The target is a bacterial HTH merR-type domain-containing protein, or possibly a single domain of it.

Target sequence: MMADGTLITIREIVKRHNVTSFTVNHYTDIGLLNVVSKKKNVRLYDASEVKERLKRIVELKDQGYPLRLIRMELLKG

Starting antibody Fv: VH: EVQLVESGGGLVQPGRSLTLSCGASGFDVSDYAMHWVRQAPGKGLEWVSGISRLGNFKGYADSVKGRFIISRDNAKNSLYLHMRSLTAEDTALYYCAKNLYEGKGFGSGLGYWGQGTLVTVSS VL: QSVLTQPPSVSAAPGQKVAISCSGSTSNIGHDSVSWYQQFPGTAPKLLLYDNNKRPSGIPDRFSGSKSGTSATLGITGLQTGDEAVYFCSTYDDWEGLQLFGGGTKLTVL

Predicted structure:
Amino acid sequence: MMADGTLITIREIVKRHNVTSFTVNHYTDIGLLNVVSKKKNVRLYDASEVKERLKRIVELKDQGYPLRLIRMELLKG
Amino acid sequence: EVQLVESGGGLVQPGRSLTLSCGASGFDVSDYAMHWVRQAPGKGLEWVSGISRLGNFKGYADSVKGRFIISRDNAKNSLYLHMRSLTAEDTALYYCAKNLYEGKGFGSGLGYWGQGTLVTVSS
Amino acid sequence: QSVLTQPPSVSAAPGQKVAISCSGSTSNIGHDSVSWYQQFPGTAPKLLLYDNNKRPSGIPDRFSGSKSGTSATLGITGLQTGDEAVYFCSTYDDWEGLQLFGGGTKLTVL
């Protein structure tokens, strides 16, 4: 568990990280972002994990890697 | 100012190999992802291959995967397409194209195009 | 490999307007931006629109673009005979790292 235990919604991810909800849902569906829990049908994410994952995804996308290879790098390591 | 000049096309027999070149001027190829796009006579555009700025990722259309190899020589400001096991379906005008944005990955559009080099595969 | 779907042809009179559709999927248009290319007979394609609706320098504002869901649209108003060309949409498939093109739409200005 992260040090502060902060859980955030998709709306908070969109605001904090300047991404679309469509992108967050896409990354969730393919396993790049992990839903930690649900509250009243709202997906909740670990704030620290999302920040780290999105930073890594942006870095690798900027190098030209497709999401399939990014997922392999992030999940199988 | 920006120019892309393709060369190396010609008439070849099926099963043979051919290497296309693209010389760039007016910009540094090392700053951009680069692409090959082909157009068979009277047909639409087909993306063939792309290569990332640093050469660390190369993408290929299913129709050419395993037969074509894209490469770049940043010191010579050039892009290459090495084509093997050619068939009549590879007959097309081959364009070299530059990604729109420097320093970015793929997905921003093909900002500049050469005039193409014709490859004809015929027995 | 996925193909973007465009109508094969459209036509309208000078001064009128047309819309050219481009249909894709969630893995391409749904997640990435659309670009459009104009190609006159015997010439190389030219970038017309990028990032769904942005115009490069020299493209007049009567060319416009939009994206909704898995579809994109090129709009052309104030049609001129010089707009007669083939128009291609394109997008990126971010999962496989592939650039995709539509089949092209021939615009005839009558």

All structures and changes in binding described here are computational predictions rather than experimental observations.

The first trial combines H:G111A in CDR-H3 with L:L98I in CDR-L3 (H: and L: mark the antibody's heavy and light chains, each numbered sequentially, and unprefixed residues belong to the target). Neither H:Gly111 nor L:Leu98 is in sustained contact with the target. The pair is expected to leave affinity essentially unchanged, and the starting design remains the parent sequence. The new side chains also stay clear of the target, so an added methyl group and a shifted branch point probably have little to act on.

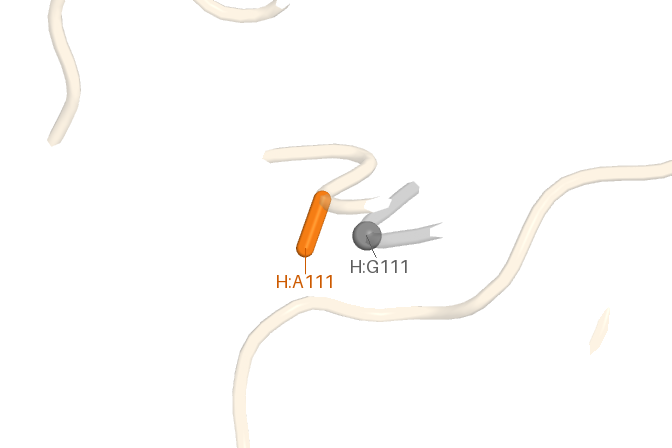
H:G111A, with no target residue near enough to draw; in the close-ups, old side chains are gray, new ones orange and target residues blue. These views use one predicted model apiece and draw its polar contacts as dashes; only those that persist from model to model count as bonds in the text.

The second trial makes H:N56M in CDR-H2, where the asparagine hydrogen-bonds to the backbone of Gln63 and to Tyr65, and also rests against that tyrosine. The calculation shows no real preference, so the parent sequence is kept. Methionine gives up the hydrogen bonds but lies against Gln63 and Tyr65. Meanwhile, H:Ser52 takes over bonding to the Gln63 backbone, and L:Glu96 adds packing against Arg68. These gains plausibly offset the loss of the amide.

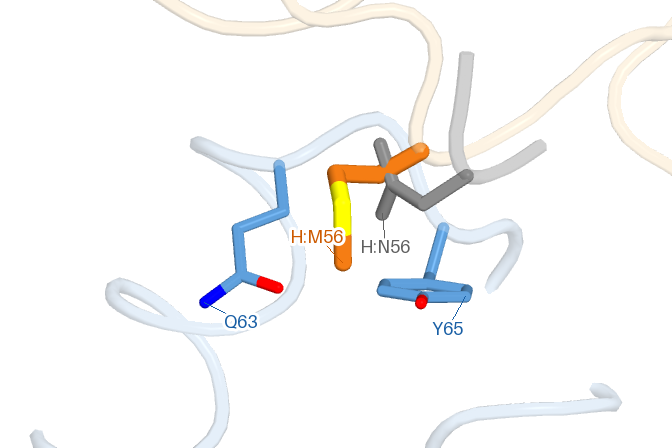
H:N56M beside target residues Gln63 and Tyr65.

The third trial, H:S52I, replaces a CDR-H2 serine that only grazes Gln63 and Gly64. This substitution is expected to reduce affinity sharply and is dropped. The complex can no longer be modelled with confidence, so there are no new contacts to interpret. One possibility is that a branched, hydrophobic side chain cannot fit where the target's helix turns into a loop.

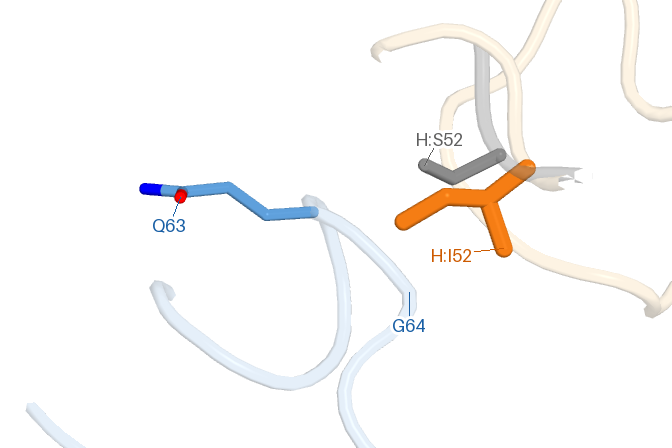
H:S52I with target residues Gln63 and Gly64.

The fourth trial introduces L:D94E in CDR-L3. The aspartate hydrogen-bonds to His26, packs against Leu67 and forms a main-chain hydrogen bond with that leucine. Glutamate is favored by the calculation and enters the parent sequence. It preserves the Leu67 interactions while exchanging the His26 bond for a salt bridge to Lys61. The extra methylene probably lets the carboxylate reach this helical lysine, a more reliably charged partner than histidine.

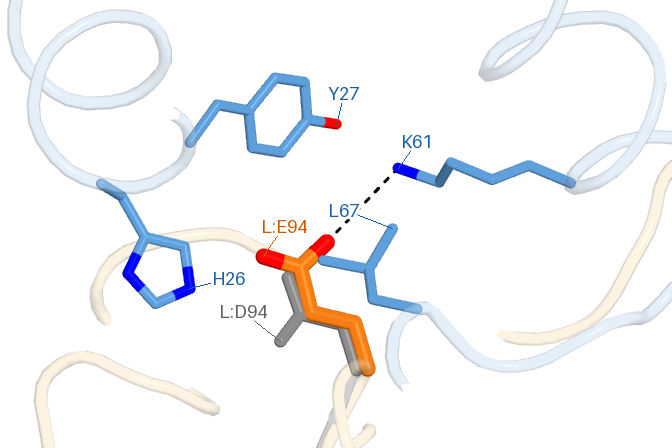
L:D94E among target residues His26, Tyr27, Lys61 and Leu67.

In the fifth trial, H:F57Y in CDR-H2 accompanies L:W95F in CDR-L3. H:Phe57 lies over Gly64, Pro66 and Leu69, while L:Trp95 sits against Ile30, Leu67, Arg68 and Arg71 and makes a backbone hydrogen bond with Arg68. Together the substitutions are expected to enhance affinity, and both are carried forward. H:Tyr57 extends its packing to Tyr65, and L:Phe95 retains all of the tryptophan's partners, although a backbone bond between H:Gly105 and Asp62 disappears. The smaller ring evidently suffices for the surface formed by these aliphatic residues and arginine side chains. Broader coverage of the target loop may explain the gain, but neither substitution can be credited alone.

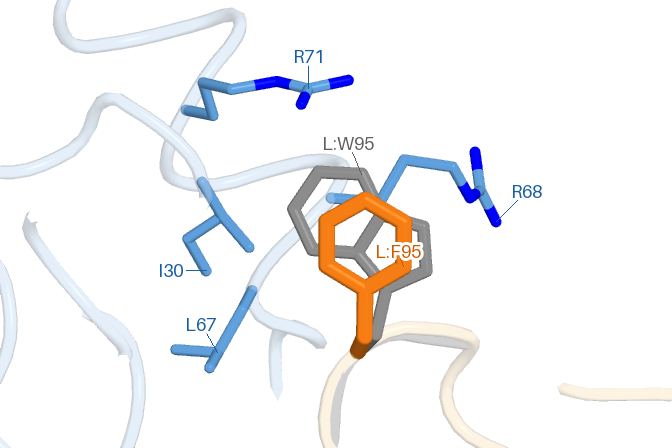
L:W95F surrounded by target residues Ile30, Leu67, Arg68 and Arg71.

The sixth trial pairs L:H31V in CDR-L1 with L:E94V. L:His31 packs against Phe22 and His26 and hydrogen-bonds to the latter, while L:Glu94 engages Lys61 and Leu67. The calculation disfavors the pair, and the parent sequence stands. The valines maintain the packing and the backbone bond to Leu67, and L:Glu96 gains a backbone hydrogen bond involving Arg68. However, valine can supply neither the His26 hydrogen bond nor the Lys61 salt bridge. Losing these polar interactions is the likely cost, though their shares cannot be separated.

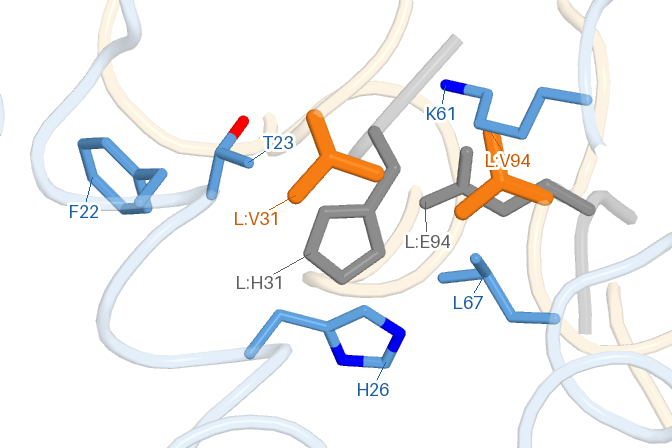
L:E94V and L:H31V with target residues Phe22, Thr23, His26, Lys61 and Leu67.

The seventh trial applies L:L98I by itself, at a leucine that still has no lasting contact with the target. Predicted affinity is about the same, and the substitution is not retained. Isoleucine likewise stays out of the interface, suggesting that either isomer serves here.

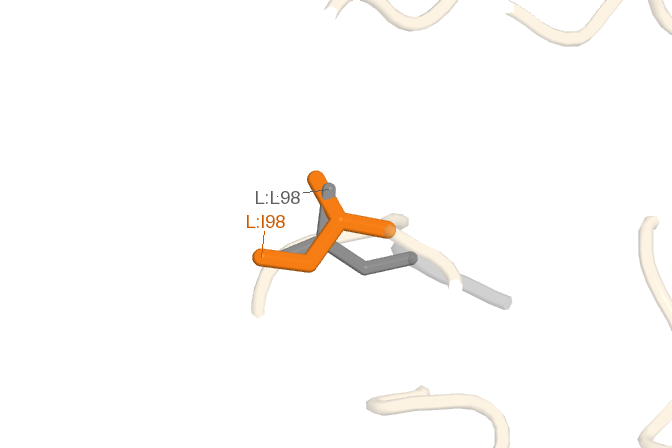
L:L98I, with no target residue close enough to appear.

The eighth trial alters neighboring CDR-L1 residues through L:G30I and L:H31M. The glycine just brushes Phe22, and the histidine has its packing on Phe22 and His26 and its hydrogen bond to His26. The calculation is largely indifferent to the pair, which is set aside. L:Ile30 now rests on Phe22, and L:Met31 packs on Phe22 and His26 without the hydrogen bond. Either the added nonpolar contact compensates or that bond contributes little. The second reading would point to the lost salt bridge as the main cost in the sixth trial.

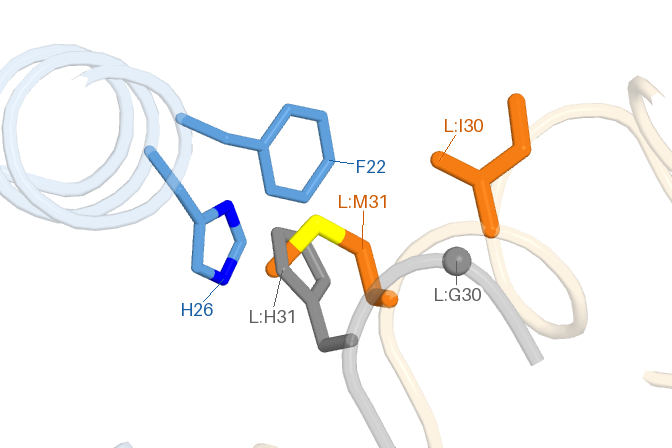
L:H31M and L:G30I next to target residues Phe22 and His26.

The ninth trial takes H:G111A alone, again replacing a glycine without a stable target partner. No appreciable shift in affinity is expected, so glycine stays. Alanine finds no partner either, and the loop appears to tolerate its methyl group without benefiting from it.

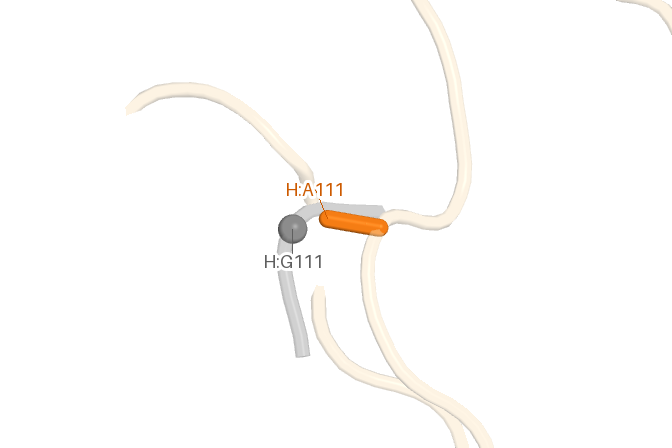
H:G111A, shown without target residues because none lies nearby.

The tenth trial joins H:Y57V to H:K104R in CDR-H3. The tyrosine spans Gly64, Tyr65, Pro66 and Leu69, whereas the lysine makes only glancing contact with Asp62. This combination is expected to reduce affinity and is not adopted. H:Arg104 packs against Asp62 and forms a salt bridge with it, but H:Val57 reaches only Gly64 and Tyr65. H:Asn56 also loses its packing on Tyr65 and trades its bond to the Gln63 backbone for a different hydrogen bond to that residue. The uncovering of Pro66 and Leu69, together with this rearrangement, probably outweighs the new charge pair.

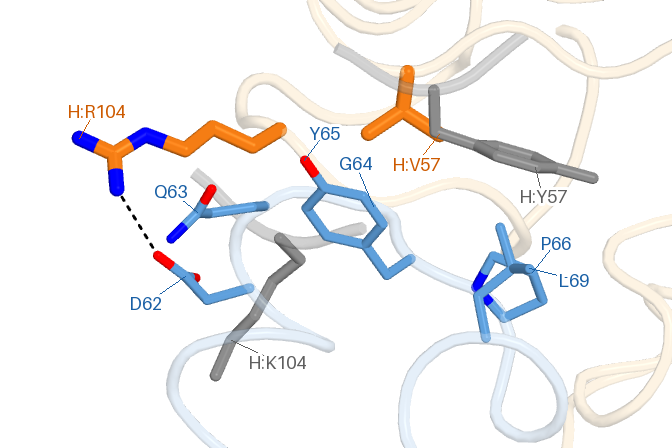
H:Y57V and H:K104R with target residues Asp62, Gln63, Gly64, Tyr65, Pro66 and Leu69.

In the eleventh trial, H:N56M and H:Y57M replace both the asparagine bonded to Gln63 and Tyr65 and the ring covering Gly64 through Pro66 and Leu69. The double substitution is strongly disfavored by the calculation and is discarded. No reliable binding arrangement emerges, leaving the cause uncertain. Since H:N56M was tolerated beside an aromatic neighbor in the second trial, suspicion falls on the loss of the ring, or on losing ring and amide together.

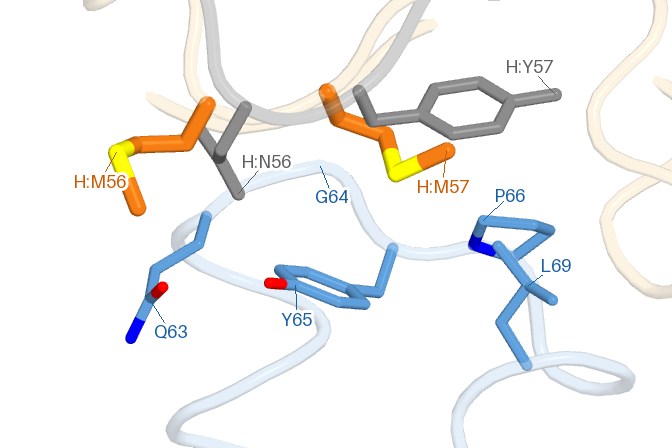
H:Y57M and H:N56M with target residues Gln63, Gly64, Tyr65, Pro66 and Leu69.

The twelfth trial makes H:G103K and H:S108G in CDR-H3. H:Gly103 lightly touches Asp62, and H:Ser108 has no persistent target contact. Affinity is expected to increase, and both substitutions join the parent sequence. Neither new residue holds a steady contact with the target, but the backbone hydrogen bond between H:Gly105 and Asp62 returns. Moving a glycine within the loop may favor a shape that presents its main chain to the target helix. Direct side-chain contacts do not explain the gain, and the responsible substitution is unknown.

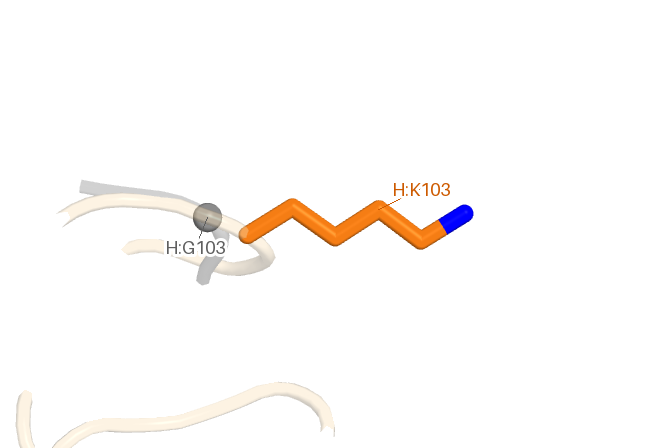
H:G103K, with no target residue within drawing distance.

The thirteenth trial, H:S52R, changes the serine that sits at the edge of contact with Gln63 and Gly64. A large reduction in affinity is expected, so the serine is kept. Arginine does pack against Gly64, but H:Asn56 loses its hydrogen bonds to Gln63 and Tyr65, and H:Gly105 loses its bond to Asp62. Because isoleucine and arginine differ so much in polarity yet both fare badly, size is the likeliest shared problem. A bulky residue here may push the neighboring loops away from their partners.

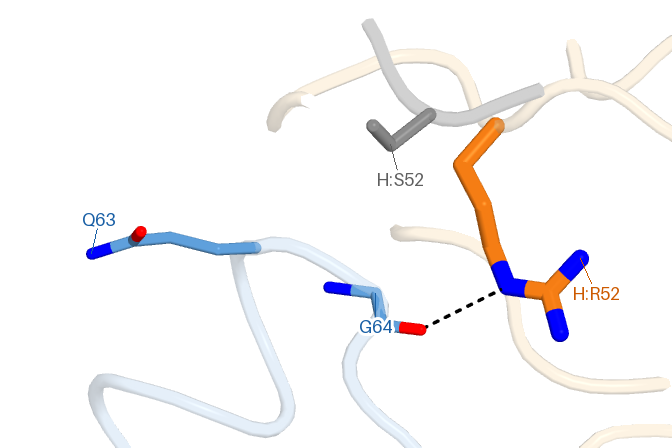
H:S52R against target residues Gln63 and Gly64.

The fourteenth trial combines H:Y57K with L:H31L. In the current parent sequence, the tyrosine covers Gly64, Tyr65, Pro66 and Leu69, and the histidine packs only on Phe22. The calculation heavily disfavors this variant, and neither substitution is kept. L:Leu31 shifts to Thr23 and His26, while H:Lys57 keeps only Gly64 and Tyr65, and the H:Asn56 hydrogen bonds vanish. A flexible, charged chain is probably a poor replacement for a ring over proline and leucine, although the light-chain change may also contribute.

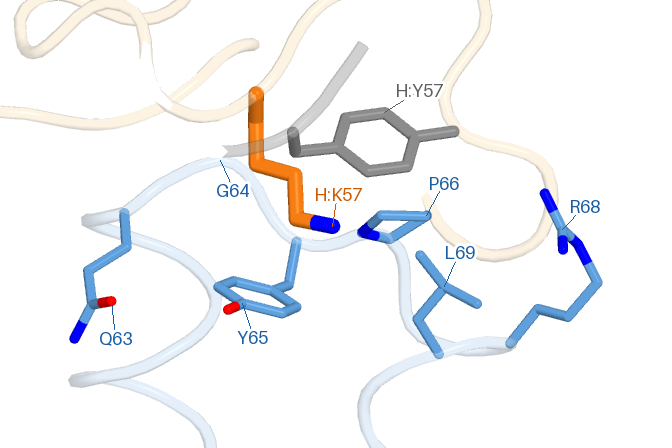
H:Y57K with target residues Gln63, Gly64, Tyr65, Pro66, Arg68 and Leu69.

The fifteenth trial makes H:Y57M and L:F95M, replacing the ring over Gly64, Tyr65, Pro66 and Leu69 and the ring against Ile30, Leu67, Arg68 and Arg71. These substitutions are expected to reduce affinity markedly, and the parent sequence is unchanged. H:Met57 misses Pro66 and Leu69, and H:Asn56 again loses its hydrogen bonds. L:Met95 keeps Leu67 and Arg68, including the backbone bond, but no longer touches Ile30 or Arg71. Hydrophobicity alone seems insufficient, probably because a narrow chain cannot cover what a flat ring does, though the loss cannot be divided between the sites.

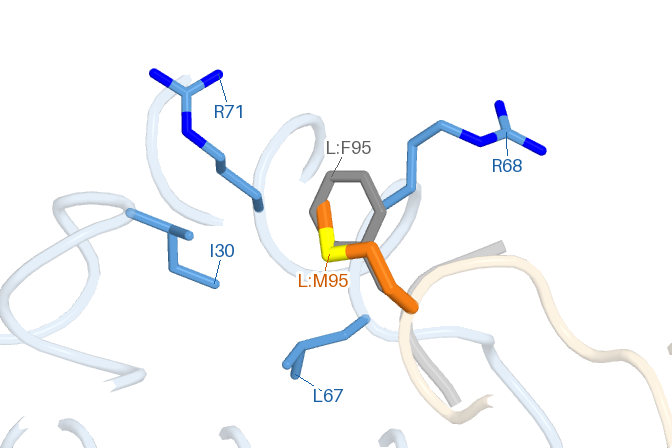
L:F95M among target residues Ile30, Leu67, Arg68 and Arg71.

The best design overall is therefore the one from the twelfth trial, carrying H:F57Y, H:G103K, H:S108G, L:D94E and L:W95F. The calculation strongly favors it over the starting design and models its interface with confidence.

Final sequence: VH: EVQLVESGGGLVQPGRSLTLSCGASGFDVSDYAMHWVRQAPGKGLEWVSGISRLGNYKGYADSVKGRFIISRDNAKNSLYLHMRSLTAEDTALYYCAKNLYEKKGFGGGLGYWGQGTLVTVSS VL: QSVLTQPPSVSAAPGQKVAISCSGSTSNIGHDSVSWYQQFPGTAPKLLLYDNNKRPSGIPDRFSGSKSGTSATLGITGLQTGDEAVYFCSTYDEFEGLQLFGGGTKLTVL

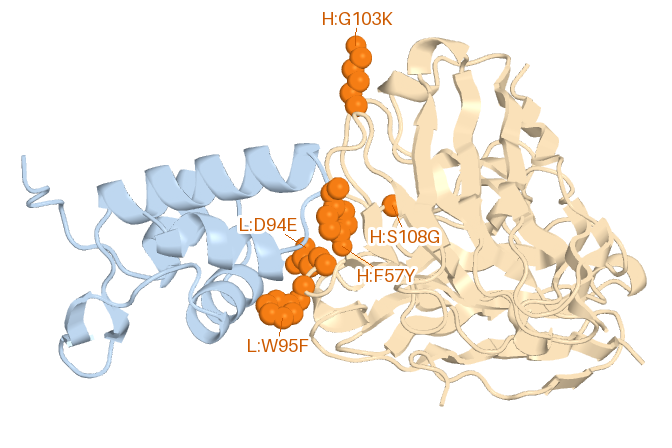
The whole final complex, with the target in pale blue, the binder in pale orange and side chains that differ from the start as orange spheres.

The predictions favor a binder that grips the target from Lys61 to Arg71, across a short loop and its flanking helices. They favor aromatic rings at H:57, covering the loop and Leu69, and at L:95, spanning Ile30, Leu67, Arg68 and Arg71. Glutamate at L:94 reaches Lys61, and the unvaried L:Glu96 pairs with Arg68. Around these, H:Asn56 bonds to Gln63 and Tyr65, H:Phe106 rests on Gly64, and H:Arg53 and H:Gly105 bond to the Asp62 backbone, with the CDR-H3 contact apparently sensitive to loop shape. Main-chain bonds from L:94 and L:95 to Leu67 and Arg68 complete the arrangement. Extra packing near Phe22 and conservative changes at H:111 or L:98 bring no predicted benefit. The calculations argue for keeping H:52 small, and against variants that remove the Lys61 salt bridge or put nonaromatic side chains at H:57 or L:95, although those changes were only examined in combinations.